Client: The site on this DUF448 domain-containing protein from Actinomycetota mixes hydrophobic side chains with charges of both signs. How does a nanobody cover the greasy parts while accommodating the charges?

The target is MAALVIRTCIGCRKRACAAQLVRVATVTRGGAMFAVPDVARRLPGRGAWLHSDLSCLALAERRRVFGRALGCIGPIDIGPIQEHYATQHVVTQHG

The starting nanobody is QVQLQESGGGLVQAGGSLRLSCAASGSIADVLMATWYRQAPGKQREWVATMIKSGGTKYASSVEGRFTLSRDNAKNTVYLQMNSLKPEDTAVYYCNLFTLRGSYWGQGTQVTVSS

Consultant: Every structure and binding outcome here is a computed prediction, not a measurement. Numbering is sequential along each chain, with no antibody scheme. Changed residues are the binder's, and those they touch are the target's. Each mutant is built on and compared with the template, the best design so far.

Client: Thr50 in CDR2 rests on Arg29, and Leu100 in CDR3 on Pro37 and His84. Is the p.Thr50Ser, p.Leu100Ile mutant predicted to lose affinity?

Consultant: Yes, and no reliable binding arrangement emerges. Serine lacks a methyl and isoleucine branches nearer the backbone; either might disturb the fit.

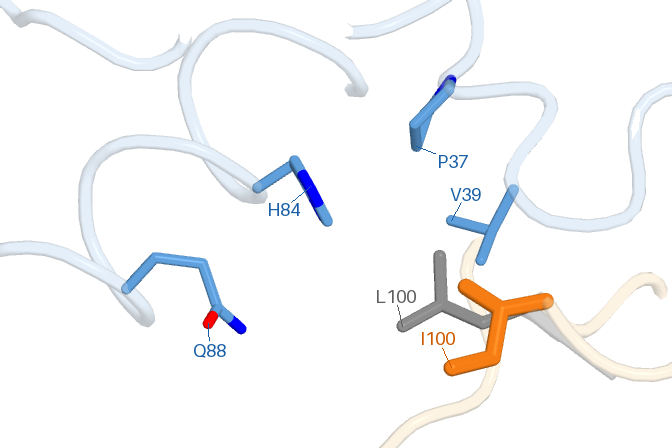
The p.Leu100Ile change near target Pro37 and His84, with the old side chain gray, the new one orange and target residues blue. In every panel, a dashed line is a polar contact in that particular model; the text goes by what most predictions agree on, which may be fewer bonds.

Client: In CDR2, Lys53 touches Glu83, while Lys58 lies on Ala32 and Phe34 and pairs with Asp77. What is the expected impact of p.Lys53Arg with p.Lys58Met?

Consultant: Negative, most likely, with the docking uncertain. Methionine cannot form the Asp77 salt bridge, a possible cause.

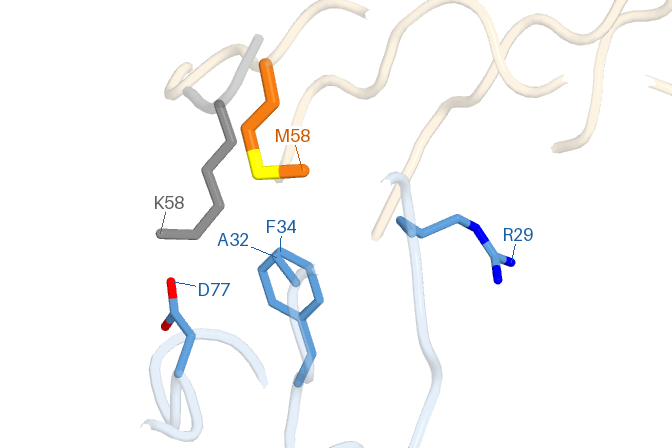
The p.Lys58Met change near target Ala32, Phe34 and Asp77.

Client: Thr35 in CDR1 hydrogen-bonds to Arg29, and Phe98 in CDR3 covers Val27, Val36 and Leu43. Is a mutant with p.Thr35Gln, p.Lys53Tyr and p.Phe98Val a poorer predicted binder?

Consultant: Yes, poorer, and not convincingly placed. Valine may be too small for that hydrophobic patch, though no change is isolated.

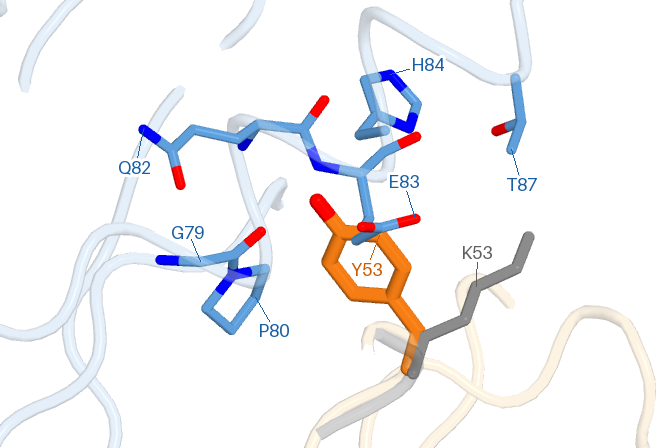
The p.Lys53Tyr change near target Glu83 and Thr87, overlaid on the template's pose.

Client: Ile52 in CDR2 meets Phe34, Gly79 and Pro80. Consider p.Ile52Thr with p.Thr35Val, p.Thr50Asp and p.Leu100Trp. Is predicted binding raised, lowered or preserved?

Consultant: Lowered, with no dependable complex. Valine cannot keep the Arg29 hydrogen bond and tryptophan is bulky, but the cause is unresolved.

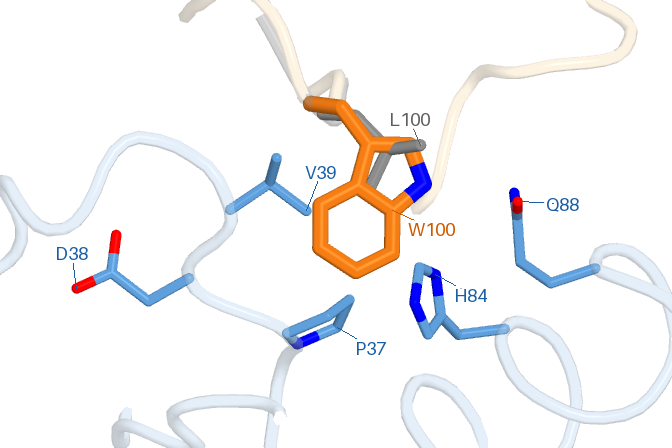
The p.Leu100Trp change near target Pro37, Val39 and His84, overlaid on the template's pose.

Client: Tell me whether p.Ile52Glu alone is expected to gain or lose affinity.

Consultant: Neither; it is about unchanged. Glu52 keeps Phe34, leaves Gly79 and Pro80, and nears the like-charged Asp77. The contacts don't explain this tolerance.

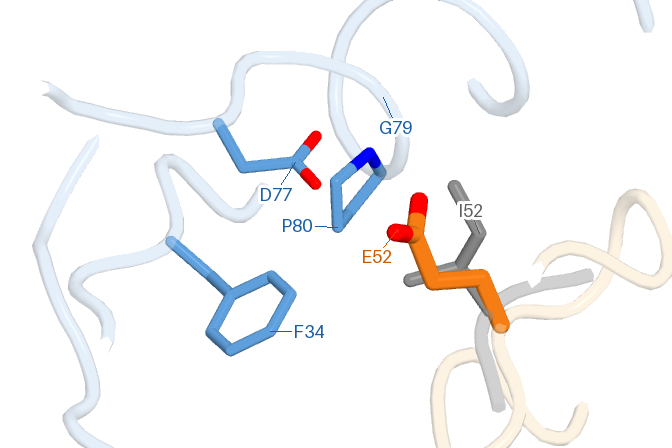
The p.Ile52Glu change near target Phe34, Asp77 and Pro80.

Client: In CDR3, Asn96 grazes Arg29 and Ser103 has no stable contact. Does the p.Asn96Glu, p.Ser103Phe mutant lose predicted affinity?

Consultant: No, it gains greatly and becomes the template. Glu96 forms a salt bridge with Arg29, and Phe103 covers Val27, Arg29 and Leu43. Charge pairing and hydrophobic burial together plausibly outweigh the losses, which include binder Thr35's hydrogen bond.

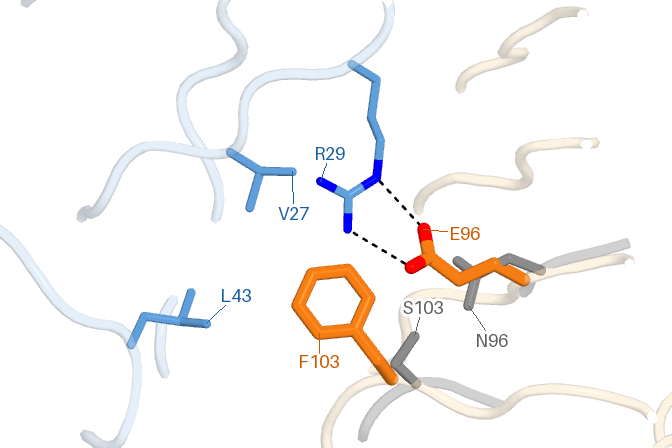
The p.Ser103Phe and p.Asn96Glu changes near target Val27, Arg29 and Leu43.

Client: Now Thr35 and Glu96 meet Arg29, Lys53 hydrogen-bonds to Glu83 and Thr87, and Leu100 touches Val39 and His84. What impact is predicted for p.Thr35Phe, p.Lys53Gly, p.Glu96Tyr and p.Leu100Tyr together?

Consultant: Strongly negative, without a trustworthy structure. The new rings may crowd the interface, while glycine removes a side chain facing the target's helix.

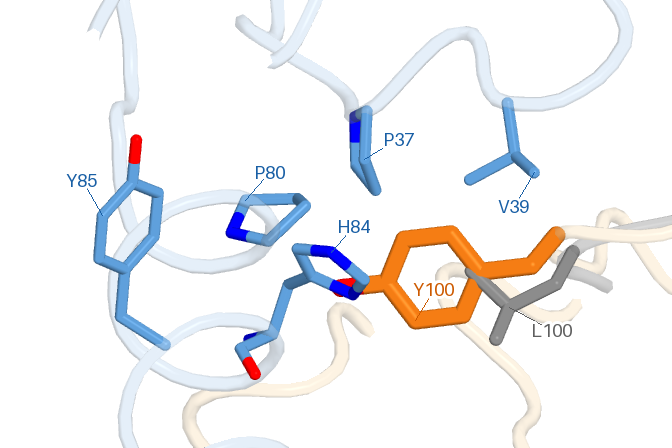
The p.Leu100Tyr change near target Pro37, Val39 and His84, overlaid on the template's pose.

Client: Is p.Leu100Ala alone a poorer predicted binder than the template?

Consultant: No, a better one, and it is kept. Ala100 touches Pro37 and Val39 and makes a backbone-to-backbone hydrogen bond with Val39. The small side chain probably lets the main chains approach. Binder Leu32 also reaches Glu83 and His84, although binder Ser54 stops hydrogen-bonding to Glu83.

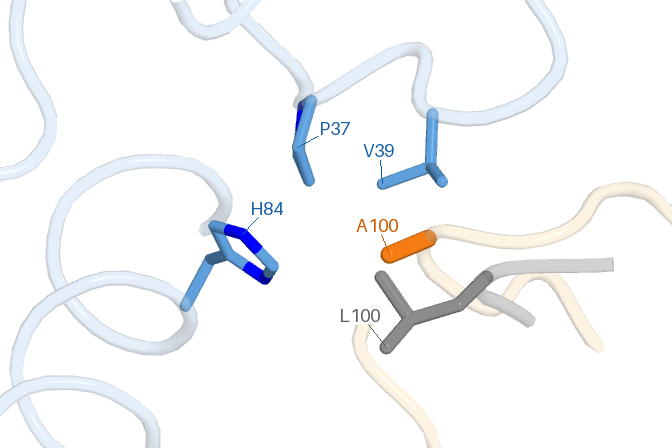
The p.Leu100Ala change near target Pro37, Val39 and His84.

Client: Thr35 skims Arg29, Lys53 rests on Glu83, and Gly55 in CDR2 is free. Consider p.Thr35Asp, p.Lys53Asn and p.Gly55Tyr. Which way does predicted binding go?

Consultant: Down. Asp35 pairs with Arg29, and Tyr55 spreads from Phe34 to Glu83, hydrogen-bonding to Asp77. But the binder shifts: its Asn53 hardly reaches the target, its Leu32 leaves Glu83 and His84, and its Met33 leaves Phe34. The new contacts apparently don't repay that displacement.

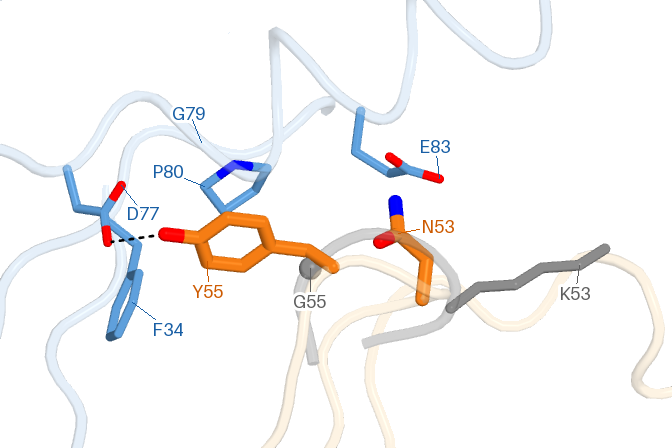
The p.Gly55Tyr and p.Lys53Asn changes near target Phe34, Asp77 and Glu83, with the old binder overlaid on the new pose.

Client: Ile52 lies on Phe34 and Pro80, and Phe98 on Val36 and Leu43. Tell me whether p.Ile52Asn with p.Phe98His gains or loses predicted affinity.

Consultant: It loses heavily, and its placement is doubtful. Both changes put polar groups against hydrophobic surfaces. Since position 52 tolerated glutamate earlier, I suspect the histidine, without proof.

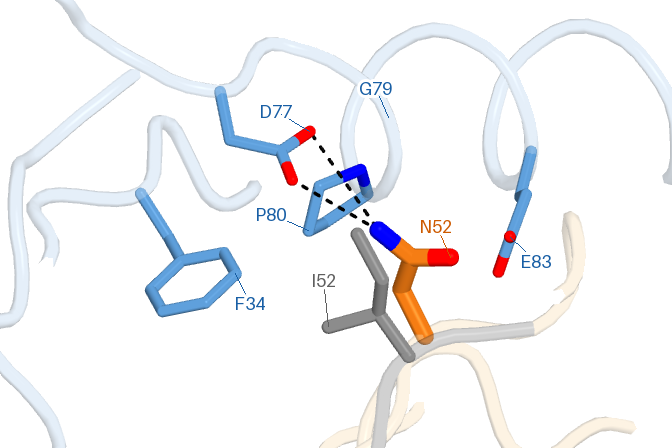
The p.Ile52Asn change near target Phe34 and Pro80.

Client: Gly56 in CDR2 and Thr99 in CDR3 make no lasting contact. Is a mutant with p.Gly56Thr, p.Phe98Tyr and p.Thr99Asn expected to lose affinity?

Consultant: No, it gains, and all are carried forward. Tyr98 keeps Val36 and Leu43 and adds a hydrogen bond to the Pro37 backbone. Thr56 brushes Asp77, Asn99 stays free, and binder Arg101 picks up Val39. Tyrosine is a plausible contributor, though not tested alone.

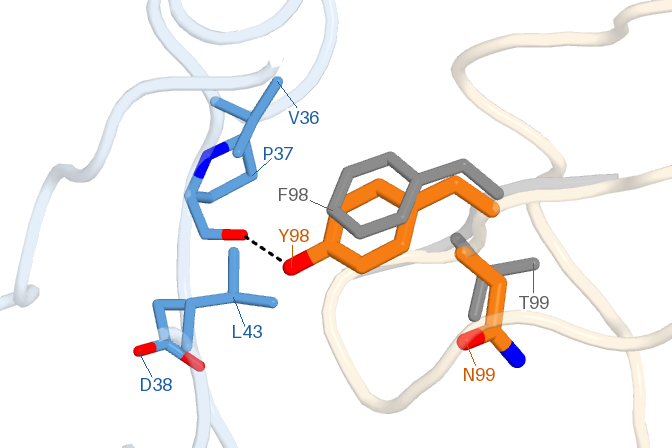
The p.Phe98Tyr and p.Thr99Asn changes with target Val36, Pro37 and Leu43.

Client: Ala29 and Asp30 in CDR1 are off the interface, while Lys53 and Ser54 touch Glu83. How would you describe the predicted impact of p.Ala29Arg, p.Asp30Ile, p.Lys53Arg and p.Ser54Asn?

Consultant: Positive, most likely; this is the new template. Ile30 and Arg53 both reach Thr87, Arg53 and Asn54 stay on Glu83, and the binder's own Arg29 makes no steady contact. Wider coverage of the helix may help, as may a more positive charge facing Glu83.

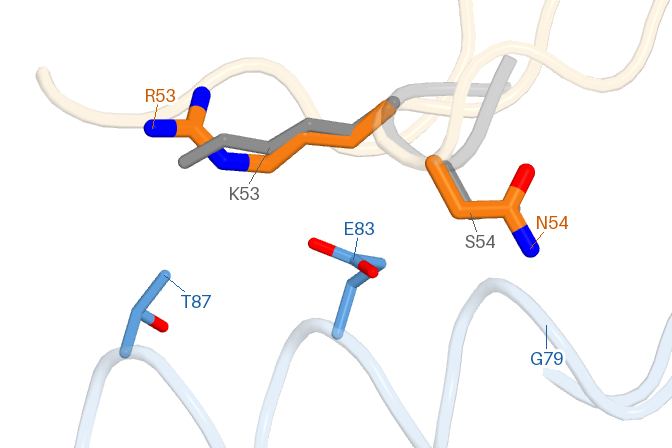
The p.Lys53Arg and p.Ser54Asn changes near target Glu83 and Thr87.

Client: Glu96 pairs with target Arg29. Is the reversion p.Glu96Asn a poorer predicted binder?

Consultant: No, roughly equivalent, so the template stands. Asn96 and binder Thr35 hydrogen-bond to Arg29 instead. The salt bridge looks replaceable here, suggesting that Phe103 supplied much of their joint gain.

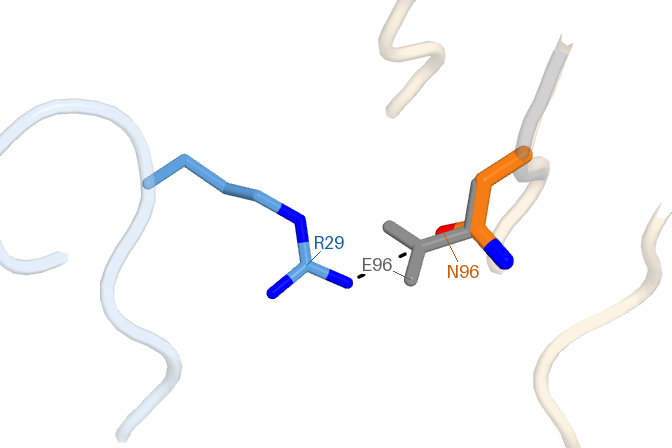
The p.Glu96Asn change beside target Arg29.

Client: Met33 in CDR1, Thr50 and Ile52 all touch Phe34, and Tyr98 holds Val36 and Pro37. Consider p.Met33Leu, p.Thr50Ile, p.Ile52Thr and p.Tyr98Arg. What happens to predicted binding?

Consultant: It falls sharply, with no credible docking. Reshaping the packing around Phe34 or putting a charge against Val36 could each be responsible.

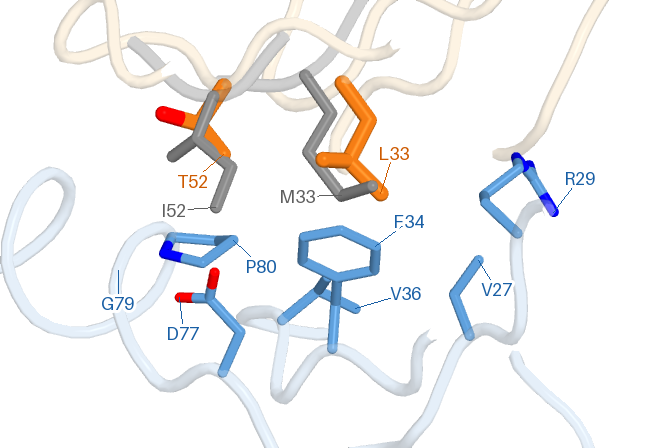
The p.Met33Leu and p.Ile52Thr changes near target Phe34 and Pro80.

Client: Ile52 spans Phe34, Asp77, Gly79 and Pro80, and Asn54 touches Glu83. Tell me whether p.Ile52Thr with p.Asn54Arg gains or loses predicted affinity.

Consultant: Neither, so the template stays. Thr52 keeps only Phe34 and Pro80, while Arg54 forms a salt bridge with Glu83 and a hydrogen bond with Gln82. Binder Arg53 leaves Thr87. The gains and losses may cancel.

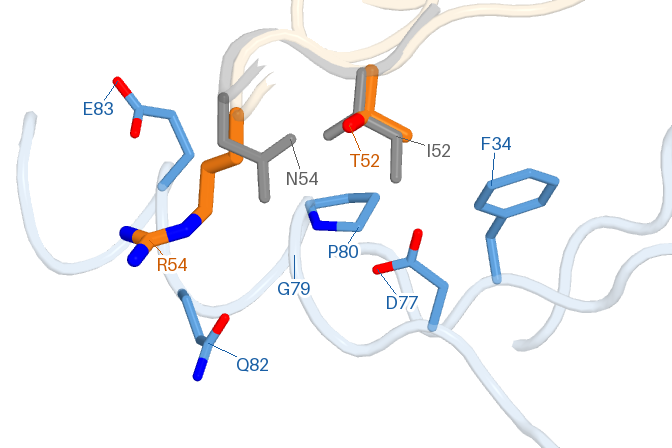
The p.Ile52Thr and p.Asn54Arg changes near target Phe34, Gln82 and Glu83.

Client: Met33 sits on Phe34 and Pro80, Asn54 on Glu83, Thr56 lightly on Asp77, and Arg101 in CDR3 on Val39. Does a mutant with p.Met33Tyr, p.Asn54Phe, p.Thr56His and p.Arg101Met lose predicted affinity?

Consultant: Yes, severely, and no clear complex is modelled. A rigid ring may not fit where flexible methionine does, though the other changes could contribute.

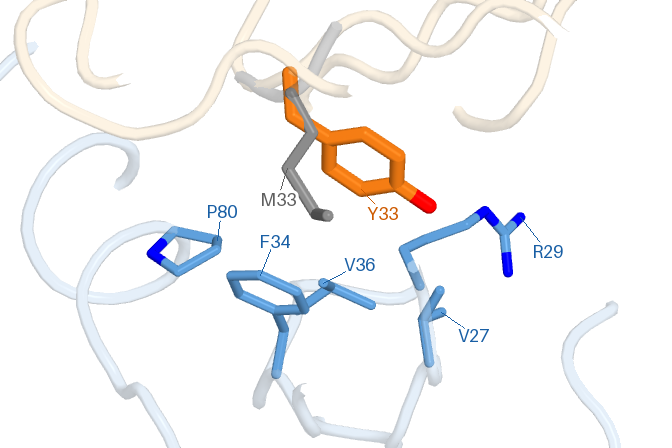
The p.Met33Tyr change near target Phe34 and Pro80.

Client: Leu32 in CDR1 touches Pro37, Glu83 and His84, and Phe103 covers Val27 and Arg29. What is the expected impact of p.Leu32Tyr with p.Phe103Val?

Consultant: Strongly negative. Tyr32 adds Pro80 and a hydrogen bond to His84, but Val103 has no stable contact, and binder Met33, Arg53 and Asn54 lose contacts on the helix. Removing the ring at 103 probably hurts, and tyrosine may also displace its neighbours.

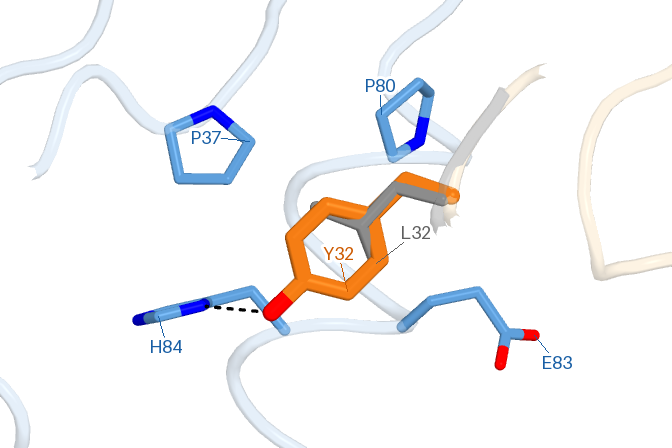
The p.Leu32Tyr change near target Pro37, Pro80, Glu83 and His84.

Client: Ile30 touches Thr87, Ile52 lies between Phe34 and Pro80, and Tyr98 bonds to Pro37. Is a mutant with p.Ile30Asp, p.Ile52Phe and p.Tyr98Leu a poorer predicted binder?

Consultant: Yes, far poorer, and its orientation is uncertain. Leucine cannot make that hydrogen bond, and phenylalanine may crowd position 52; neither effect is isolated.

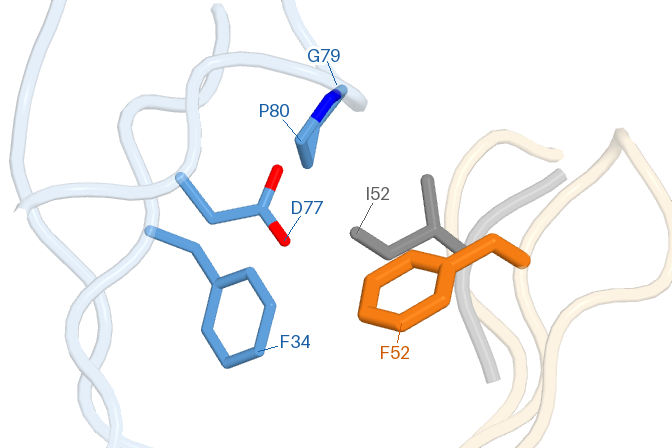
The p.Ile52Phe change near target Phe34, Gly79 and Pro80.

Client: Glu96 pairs with Arg29, and Ala100 touches Pro37 and bonds to the Val39 backbone. Consider p.Glu96Asp with p.Ala100Leu. Is predicted binding raised, lowered or preserved?

Consultant: Greatly lowered. Asp96 keeps the salt bridge, but Leu100 returns to Val39 and His84 without the backbone hydrogen bond, and binder Arg101 leaves Val39. Leucine is the likelier cause, since alanine alone did better earlier.

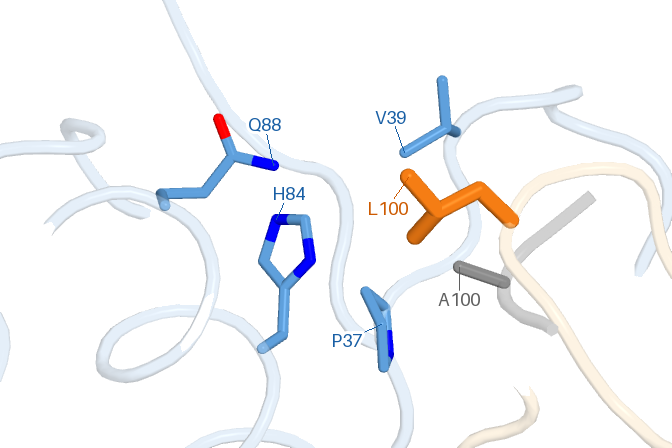
The p.Ala100Leu change near target Pro37, Val39 and His84.

Client: Which design is best overall?

Consultant: The standing template, with a confidently modelled interface and far better predicted binding than the start. It carries p.Ala29Arg, p.Asp30Ile, p.Lys53Arg, p.Ser54Asn, p.Gly56Thr, p.Asn96Glu, p.Phe98Tyr, p.Thr99Asn, p.Leu100Ala and p.Ser103Phe.

Its sequence is QVQLQESGGGLVQAGGSLRLSCAASGSIRIVLMATWYRQAPGKQREWVATMIRNGTTKYASSVEGRFTLSRDNAKNTVYLQMNSLKPEDTAVYYCELYNARGFYWGQGTQVTVSS

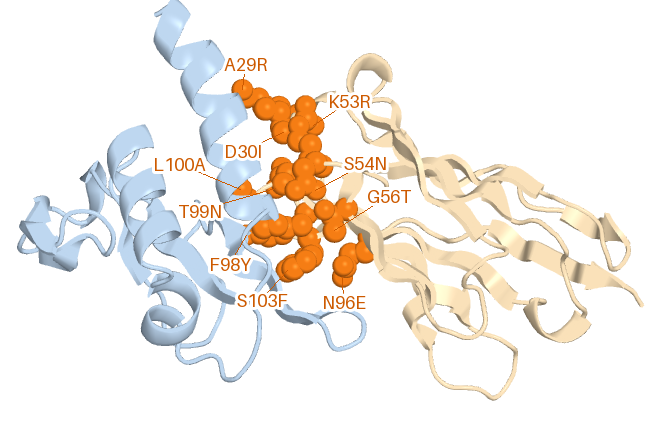
The final complex, target pale blue and binder pale orange, with side chains differing from the start as orange spheres.

Client: So what does this target want?

Consultant: In CDR3, the predictions favor phenylalanine at 103 over target Val27 and Arg29, tyrosine at 98 against Val36 and the Pro37 backbone, and a small alanine at 100, allowing a backbone bond to Val39. Target Arg29 takes a polar partner at 96, with glutamate and asparagine about equal.

Elsewhere, the favored design keeps binder Leu32, Met33 and Lys58 against the Pro37 and Phe34 region, and places binder Ile30, Arg53 and Asn54 along the helix bearing Glu83 and Thr87. Position 52 tolerates some polarity.

The predictions argue against bulk at 100 and, less certainly because those changes came in groups, against shrinking 103, replacing the six-carbon ring at 98 or altering Met33. Extra salt bridges alone promise little if the surrounding packing slips.